Shaping a nanobody against a YlxR family protein

A leucine one residue from the C-terminus marks the site on this target, a YlxR family protein from an unclassified Eggerthella. It belongs to a helical surface of greasy side chains bordered by polar ones.

The target sequence is: MEKRTKQRTCIECRKACQKGELIRIVRTPDGQVEYDPSGKANGRGAYLCSLACLEKALQTHKLDKALRMKVNEEDNERIAQEVMSAVLD

The starting nanobody is: QVQLQESGGGLVQAGGSLRLSCAASAANFRIFLMGWYRQAPGKERAAAAAASEGGYTYAADSVKGRFTISRDNAKNTVYLQMNSLKPEDTAVYYCAAFVLSRGIKRYWGQGTQVTVSS

Folding the sequences together gives this model.
Amino acid sequence: MEKRTKQRTCIECRKACQKGELIRIVRTPDGQVEYDPSGKANGRGAYLCSLACLEKALQTHKLDKALRMKVNEEDNERIAQEVMSAVLD
Amino acid sequence: QVQLQESGGGLVQAGGSLRLSCAASAANFRIFLMGWYRQAPGKERAAAAAASEGGYTYAADSVKGRFTISRDNAKNTVYLQMNSLKPEDTAVYYCAAFVLSRGIKRYWGQGTQVTVSS
Repeated sequence: MEKRTKQRTCIECRKACQKGELIRIVRTPDGQVEYDPSGKANGRGAYLCSLACLEKALQTHKLDKALRMKVNEEDNERIAQEVMSAVLD
Repeated sequence: QVQLQESGGGLVQAGGSLRLSCAASAANFRIFLMGWYRQAPGKERAAAAAASEGGYTYAADSVKGRFTISRDNAKNTVYLQMNSLKPEDTAVYYCAAFVLSRGIKRYWGQGTQVTVSS
């Protein structure tokens, strides 16, 4: 019996990766942008295949289009801190 | 697949400075989050500082303003500049590398002792 994991496309490099291996950034229903380590938070999601792809996407504002909202530099800094903090714990 | 070698630890007087280095043997150093952890006697290992390839950094509240992490991606090396050292900074310092592209994979160095005398 084979078990298959769903795939998502990284918004930066456009490679398809298994969903559990991706970084998910979510626009929550109350309009905040957050890192979603569970993959299950409510809201519109964007996926990045690596920290490097996330950083490029933040710096080139690719999250704005993917999440259909303005993602400012304060948001970028907080998202990066959230992802790093989760990896470090 | 990834090997980390720390250097630069030692004995220093309170108020002094020390610079740690960590040389990494890795095929693709740029994909790693690089960090420094420390473990004081009787304490759990805890993150002190980290730096991503793109220039985002982390520092624990206890070391903010005193410790500065930097990395040289061309040399596959990460540095921890420790200033205004206190006796409570006494610990074994570990270089760590993290890959966040197929879940989290962690690699650790052997550790280097830092002792801050009063």

Residues are numbered sequentially along each chain, not by an antibody scheme. All structures and binding changes here are computed, not measured. Each trial alters the parent, the best design so far.

At the start, binder residues L33, Y37, A47, A50, Y58 and F98 surround that leucine, target L88. Binder S52 and G54 hydrogen-bond to target E55, and binder Y56 lies across the neighbouring helical surface.

The first trial makes A50V in CDR2, and predicted binding falls sharply. The alanine sits against target L88, whereas the valine variant cannot be placed reliably. There is probably no room for two more methyl groups, and the change is dropped.

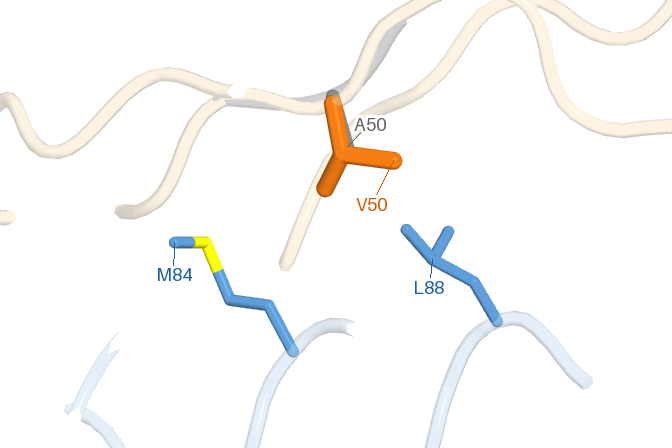
A50V is laid onto the parent's pose near target M84 and L88, with the old side chain gray, the new one orange and target residues blue. Throughout, dashed lines are the polar contacts of just the one model drawn; the description keeps to bonds found in a majority of the models.

Carrying G54W in CDR2 and F98Y in CDR3, the binder forms a weaker predicted interaction than the parent. The tryptophan meets target E55, K56 and Q59, keeping the glycine's backbone hydrogen bond to E55 but losing the one to Q59. The tyrosine retains the contacts with target V87 and L88. Neither change is kept, and this trial cannot apportion the loss.

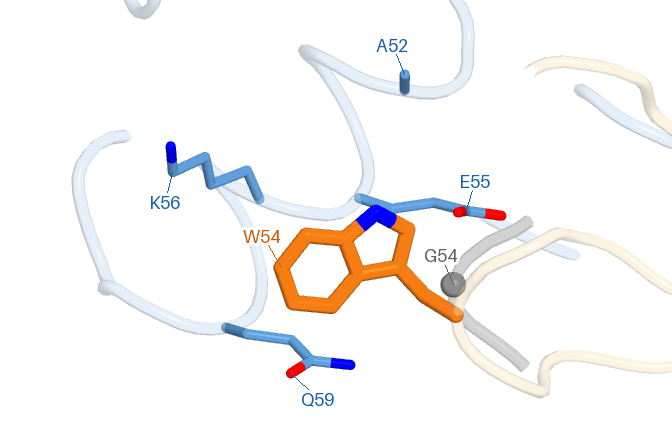
G54W is shown with target A52, E55, K56 and Q59.

Where Y58V in CDR2 and S101E in CDR3 are made, predicted affinity climbs steeply. The valine gives up the tyrosine's contact with target L88 and settles against Q81 and M84. The glutamate reaches target S50, which the serine only grazed. Binder S52 also gains contact with target M84, while binder Y56 loses it and G54 loses its bond to target Q59. This pair forms the new parent.

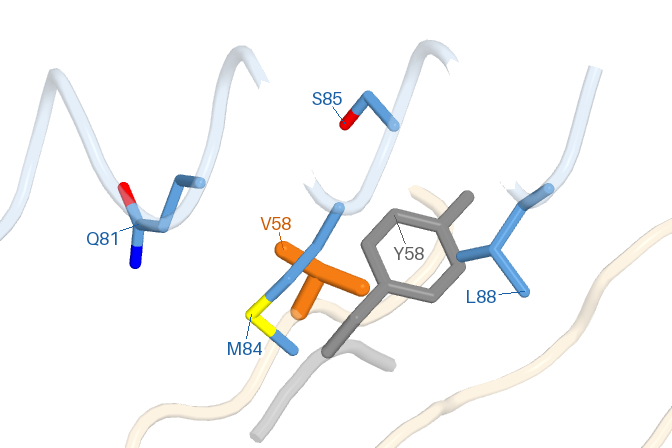
Y58V is shown with target Q81, M84, S85 and L88.

With the reversal E101S, modelled association deteriorates. The serine again scarcely reaches target C49 and S50. Because this change comes alone, it shows that the glutamate contributes in this parent, perhaps through its greater length. E101 stays.

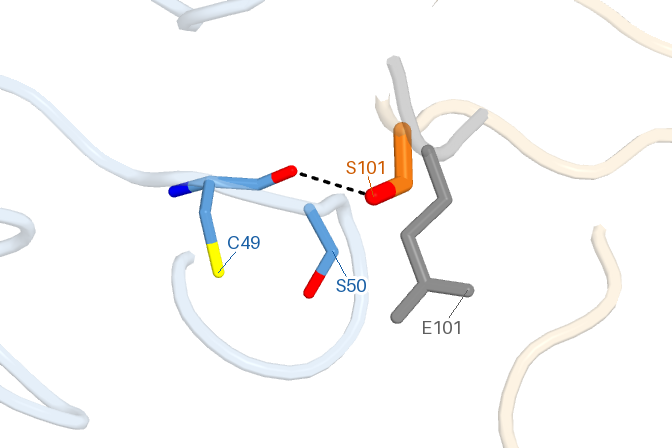
E101S is shown with target C49 and S50.

I104V in CDR3 is neutral for predicted binding. One carbon shorter, the valine all but loses the isoleucine's contact with target V87, suggesting that this contact contributes little. The parent is unchanged.

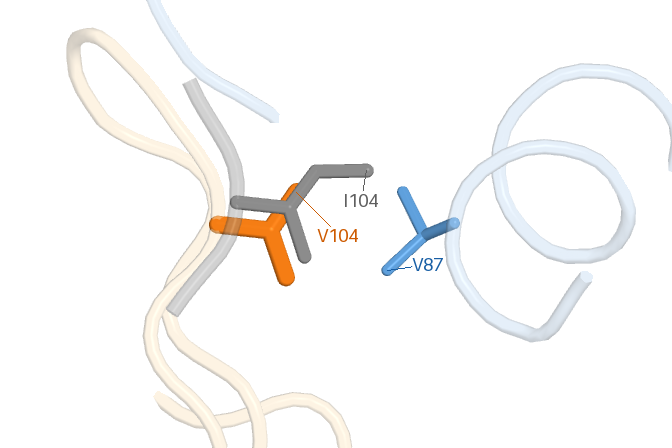
I104V is shown with target V87.

E53P and V58T, both in CDR2, leave predicted binding level. The proline touches target L51, where the glutamate merely brushed E55. The threonine, shaped like valine but bearing a hydroxyl, trades contacts with target Q81 and M84 for a hydrogen bond to Q81. Elsewhere, binder I31 meets target A52, but binder Y56, L100 and E101 each lose an interaction. Gains and losses may cancel, and the pair is set aside.

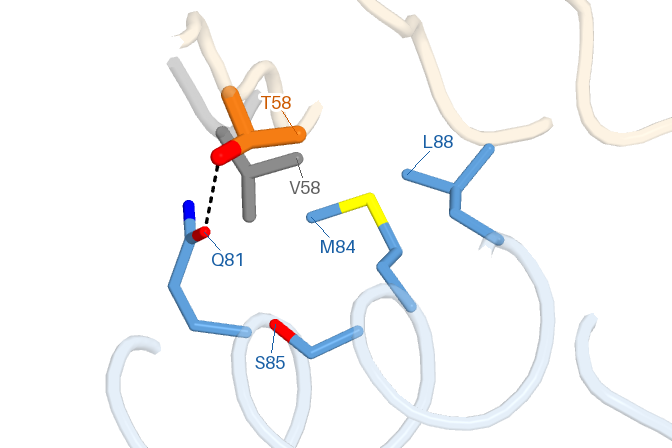
V58T is shown with target Q81, M84, S85 and L88.

A50D in CDR2 with L100R in CDR3 sends predicted binding far down, leaving no dependable model of the complex. In the parent, A50 meets target L88, while L100 touches target I23 and V87 and forms a backbone hydrogen bond with L51. Both changes put charge into nonpolar surroundings. The earlier valine result makes position 50 a suspect, but the arginine may also be costly. Both are discarded.

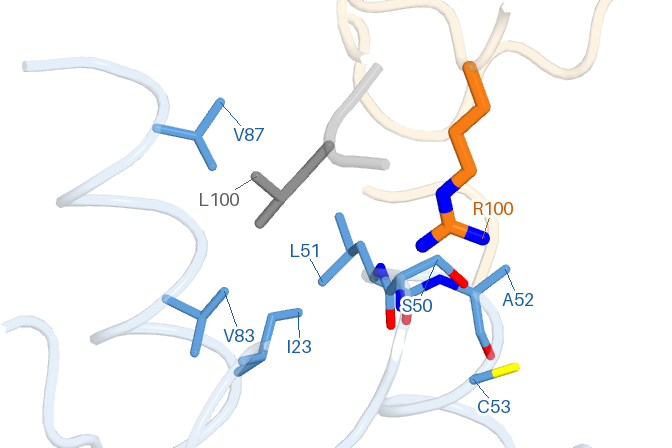
L100R is laid onto the parent's pose near target I23, S50, L51 and V87.

Carrying E101Y, the binder matches the parent in predicted strength. The tyrosine keeps the contact with target S50, adds C49 and hydrogen-bonds to K15. Since glutamate and tyrosine both outperform serine, reach seems to matter more here than negative charge. The parent keeps E101.

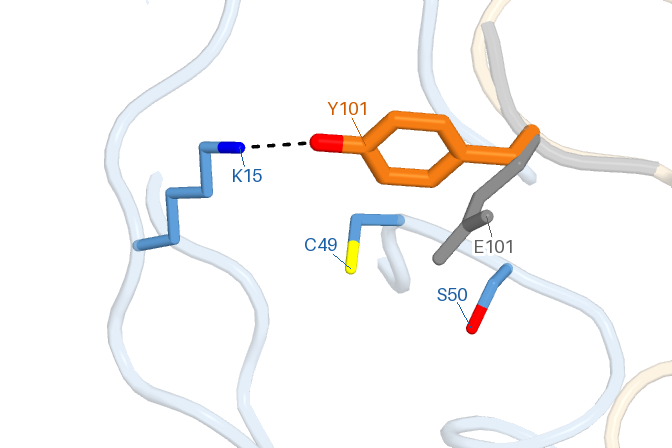
E101Y is shown with target K15, C49 and S50.

Where Y56T and E101G are made, predicted affinity plunges, and the binder has no trustworthy placement. In the parent, the Y56 ring spans target E55, L58, E77 and A80, and E101 touches S50. Both replacements are much smaller and probably leave these surfaces uncovered, though their shares cannot be separated. Neither is retained.

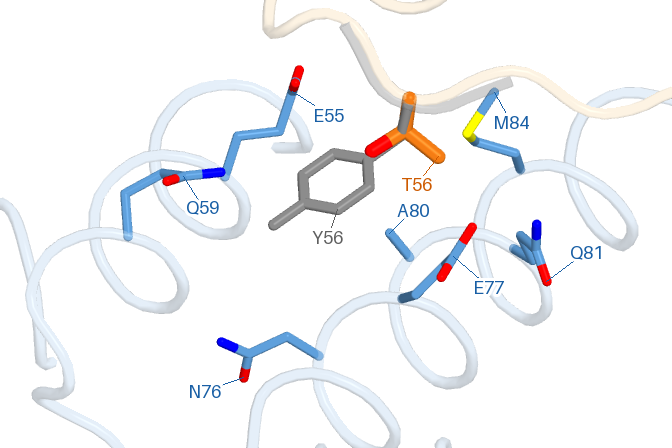
Y56T is laid onto the parent's pose near target E55, E77, A80 and M84.

With L33I in CDR1, modelled association weakens. Leucine touches target M84, V87 and L88; isoleucine keeps the first two but exchanges L88 for L51. The two are equal in size, so branching closer to the backbone probably fits this patch less well. L33 remains.

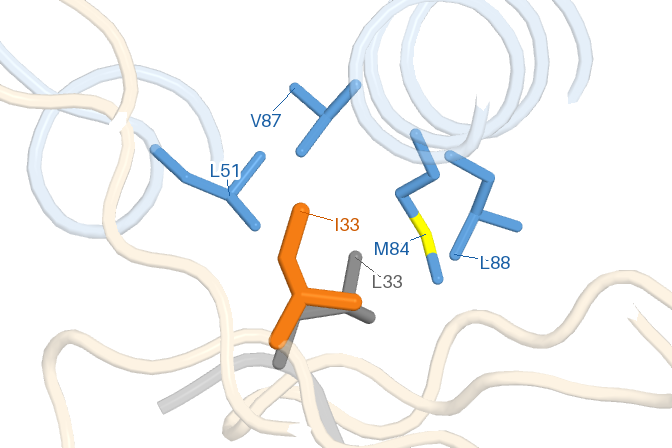
L33I is shown with target L51, M84, V87 and L88.

E53L improves predicted binding. Neither side chain does more than skim target E55, so direct contact does not explain the gain. Removing a negative charge near E55 may help, although the proline pair also removed it without net benefit. The interface adjusts too: binder F32 meets target L51 and V87, binder Y56 regains target M84, and binder L100 releases target I23, L51 and V87. L53 enters the parent.

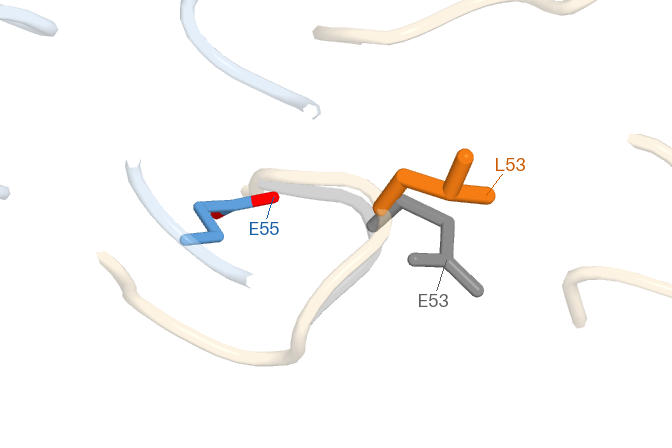
E53L is shown with target E55.

S52R in CDR2 lowers predicted binding greatly. The serine hydrogen-bonds to target E55 and touches M84. Arginine might seem a natural partner for glutamate, yet it hardly meets E55, and the whole binder shifts. New contacts form through binder L53 and Y56, but F32 leaves target L51 and V87, and L33 leaves target L88. The arginine is probably too large for this space, so S52 stays.

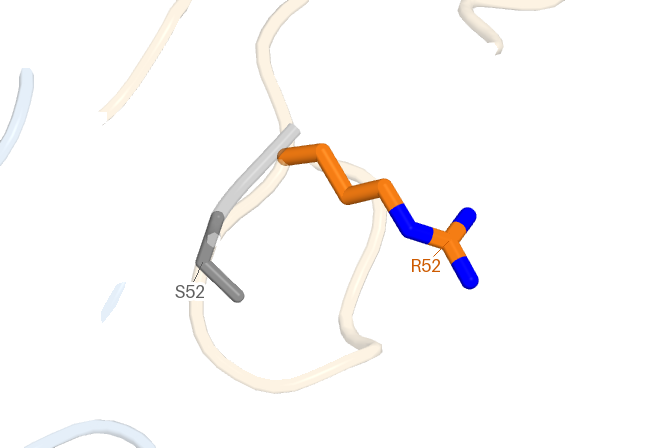
For S52R, the parent is laid onto the new pose, with no target residue close enough to be drawn.

R30S in CDR1 with F98Y leaves predicted binding about where it was. The arginine's faint contact with target A52 disappears, and the tyrosine again preserves contact with V87 and L88. Binder Y56 loses target M84, and binder R106 loses a hydrogen bond to the backbone of target L88. Tyrosine thus appears tolerable at 98, which hints that G54W caused the earlier loss. The pair is not adopted.

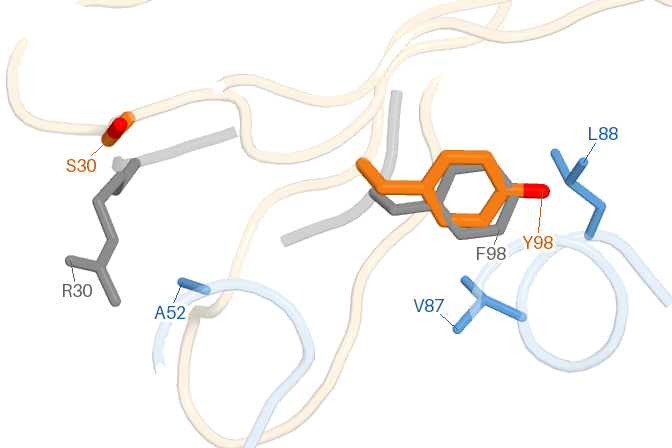
F98Y and R30S are shown with target A52, V87 and L88.

Carrying R30P and L100E, the binder forms a stronger predicted interaction than the parent. R30 only grazed target A52, and L100 by now only grazed C49 and S50. Neither replacement touches the target steadily, and binder Y56 loses target M84, so the contacts do not explain the gain. Proline may stiffen CDR1, or the more negative charge may suit the target, but neither change is isolated. Both are carried forward.

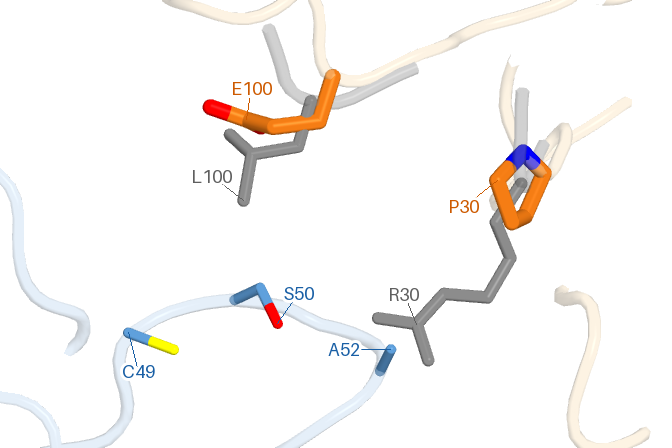
L100E and R30P are shown with target C49, S50 and A52.

Where Y56W and F98D are made, predicted affinity slips. The tryptophan keeps the tyrosine's contacts and adds target Q59. The aspartate loses the phenylalanine's hold on target L88 and scarcely reaches V87. Binder F32 and I104 also leave target V87, although binder R106 hydrogen-bonds to its backbone. Replacing a ring with a charge beside this greasy patch is the likelier cause, and both changes are dropped.

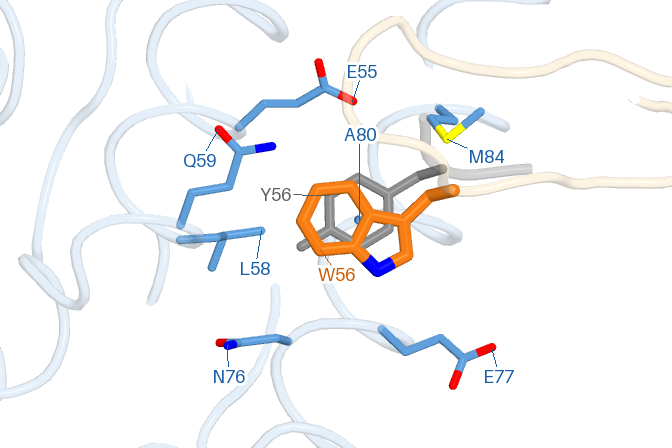
Y56W is shown with target E55, L58, Q59, E77 and A80.

With A51F and V58I in CDR2, modelled association holds. Phenylalanine, like alanine, only brushes target M84, so its bulk adds little interface. Isoleucine keeps the valine's contacts with target Q81 and M84 and adds S85, without net benefit for the pair. The parent stands.

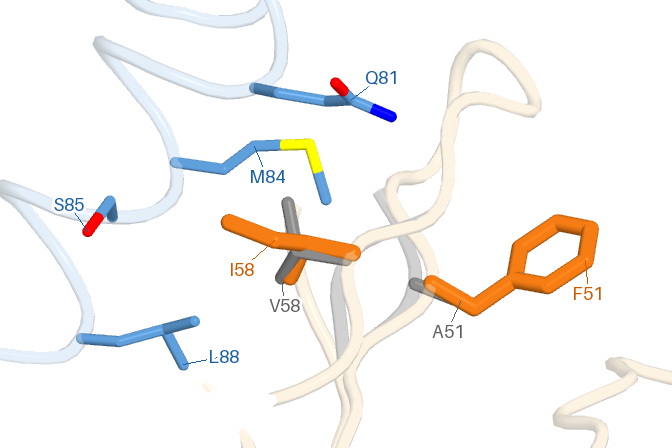
V58I and A51F are shown with target Q81, M84, S85 and L88.

The best design carries R30P, E53L, Y58V, L100E and S101E. It is predicted to bind far better than the start, with a confidently modelled interface.

Its sequence is: QVQLQESGGGLVQAGGSLRLSCAASAANFPIFLMGWYRQAPGKERAAAAAASLGGYTVAADSVKGRFTISRDNAKNTVYLQMNSLKPEDTAVYYCAAFVEERGIKRYWGQGTQVTVSS

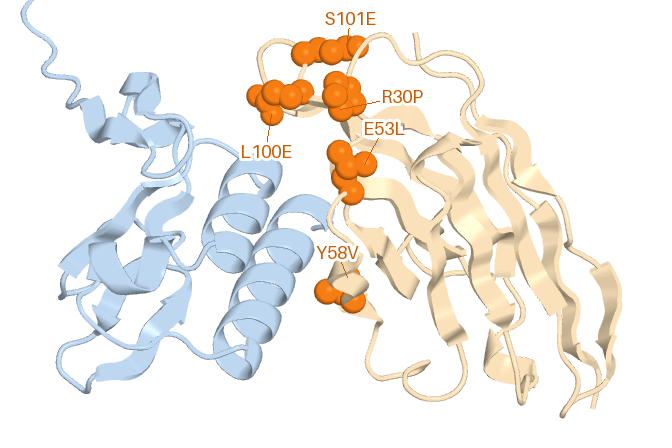
The final complex shows the target in pale blue, the binder in pale orange and the changed side chains as orange spheres.

The predictions favor a close nonpolar fit around target M84, V87 and L88. On the binder, that means leucine at 33, a small alanine at 50 and an aromatic ring at 98, supported by F32, Y37 and A47. Binder Y37 and R106 also hydrogen-bond to the backbone of target L88.

Along CDR2, they favor a small S52 and G54 bonding to target E55, leucine over glutamate at 53, and a broad ring at 56 covering target L58, E77 and A80. A compact branched residue suits position 58, beside target Q81 and M84. Position 101 does better with a long side chain, while P30 and E100 help as a pair without steady contact.

The predictions argue against bulk at 50 or 52, isoleucine at 33 and serine at 101. Less certainly, because these changes came in pairs, they disfavor tryptophan at 54, a small residue at 56 and charge beside target L88.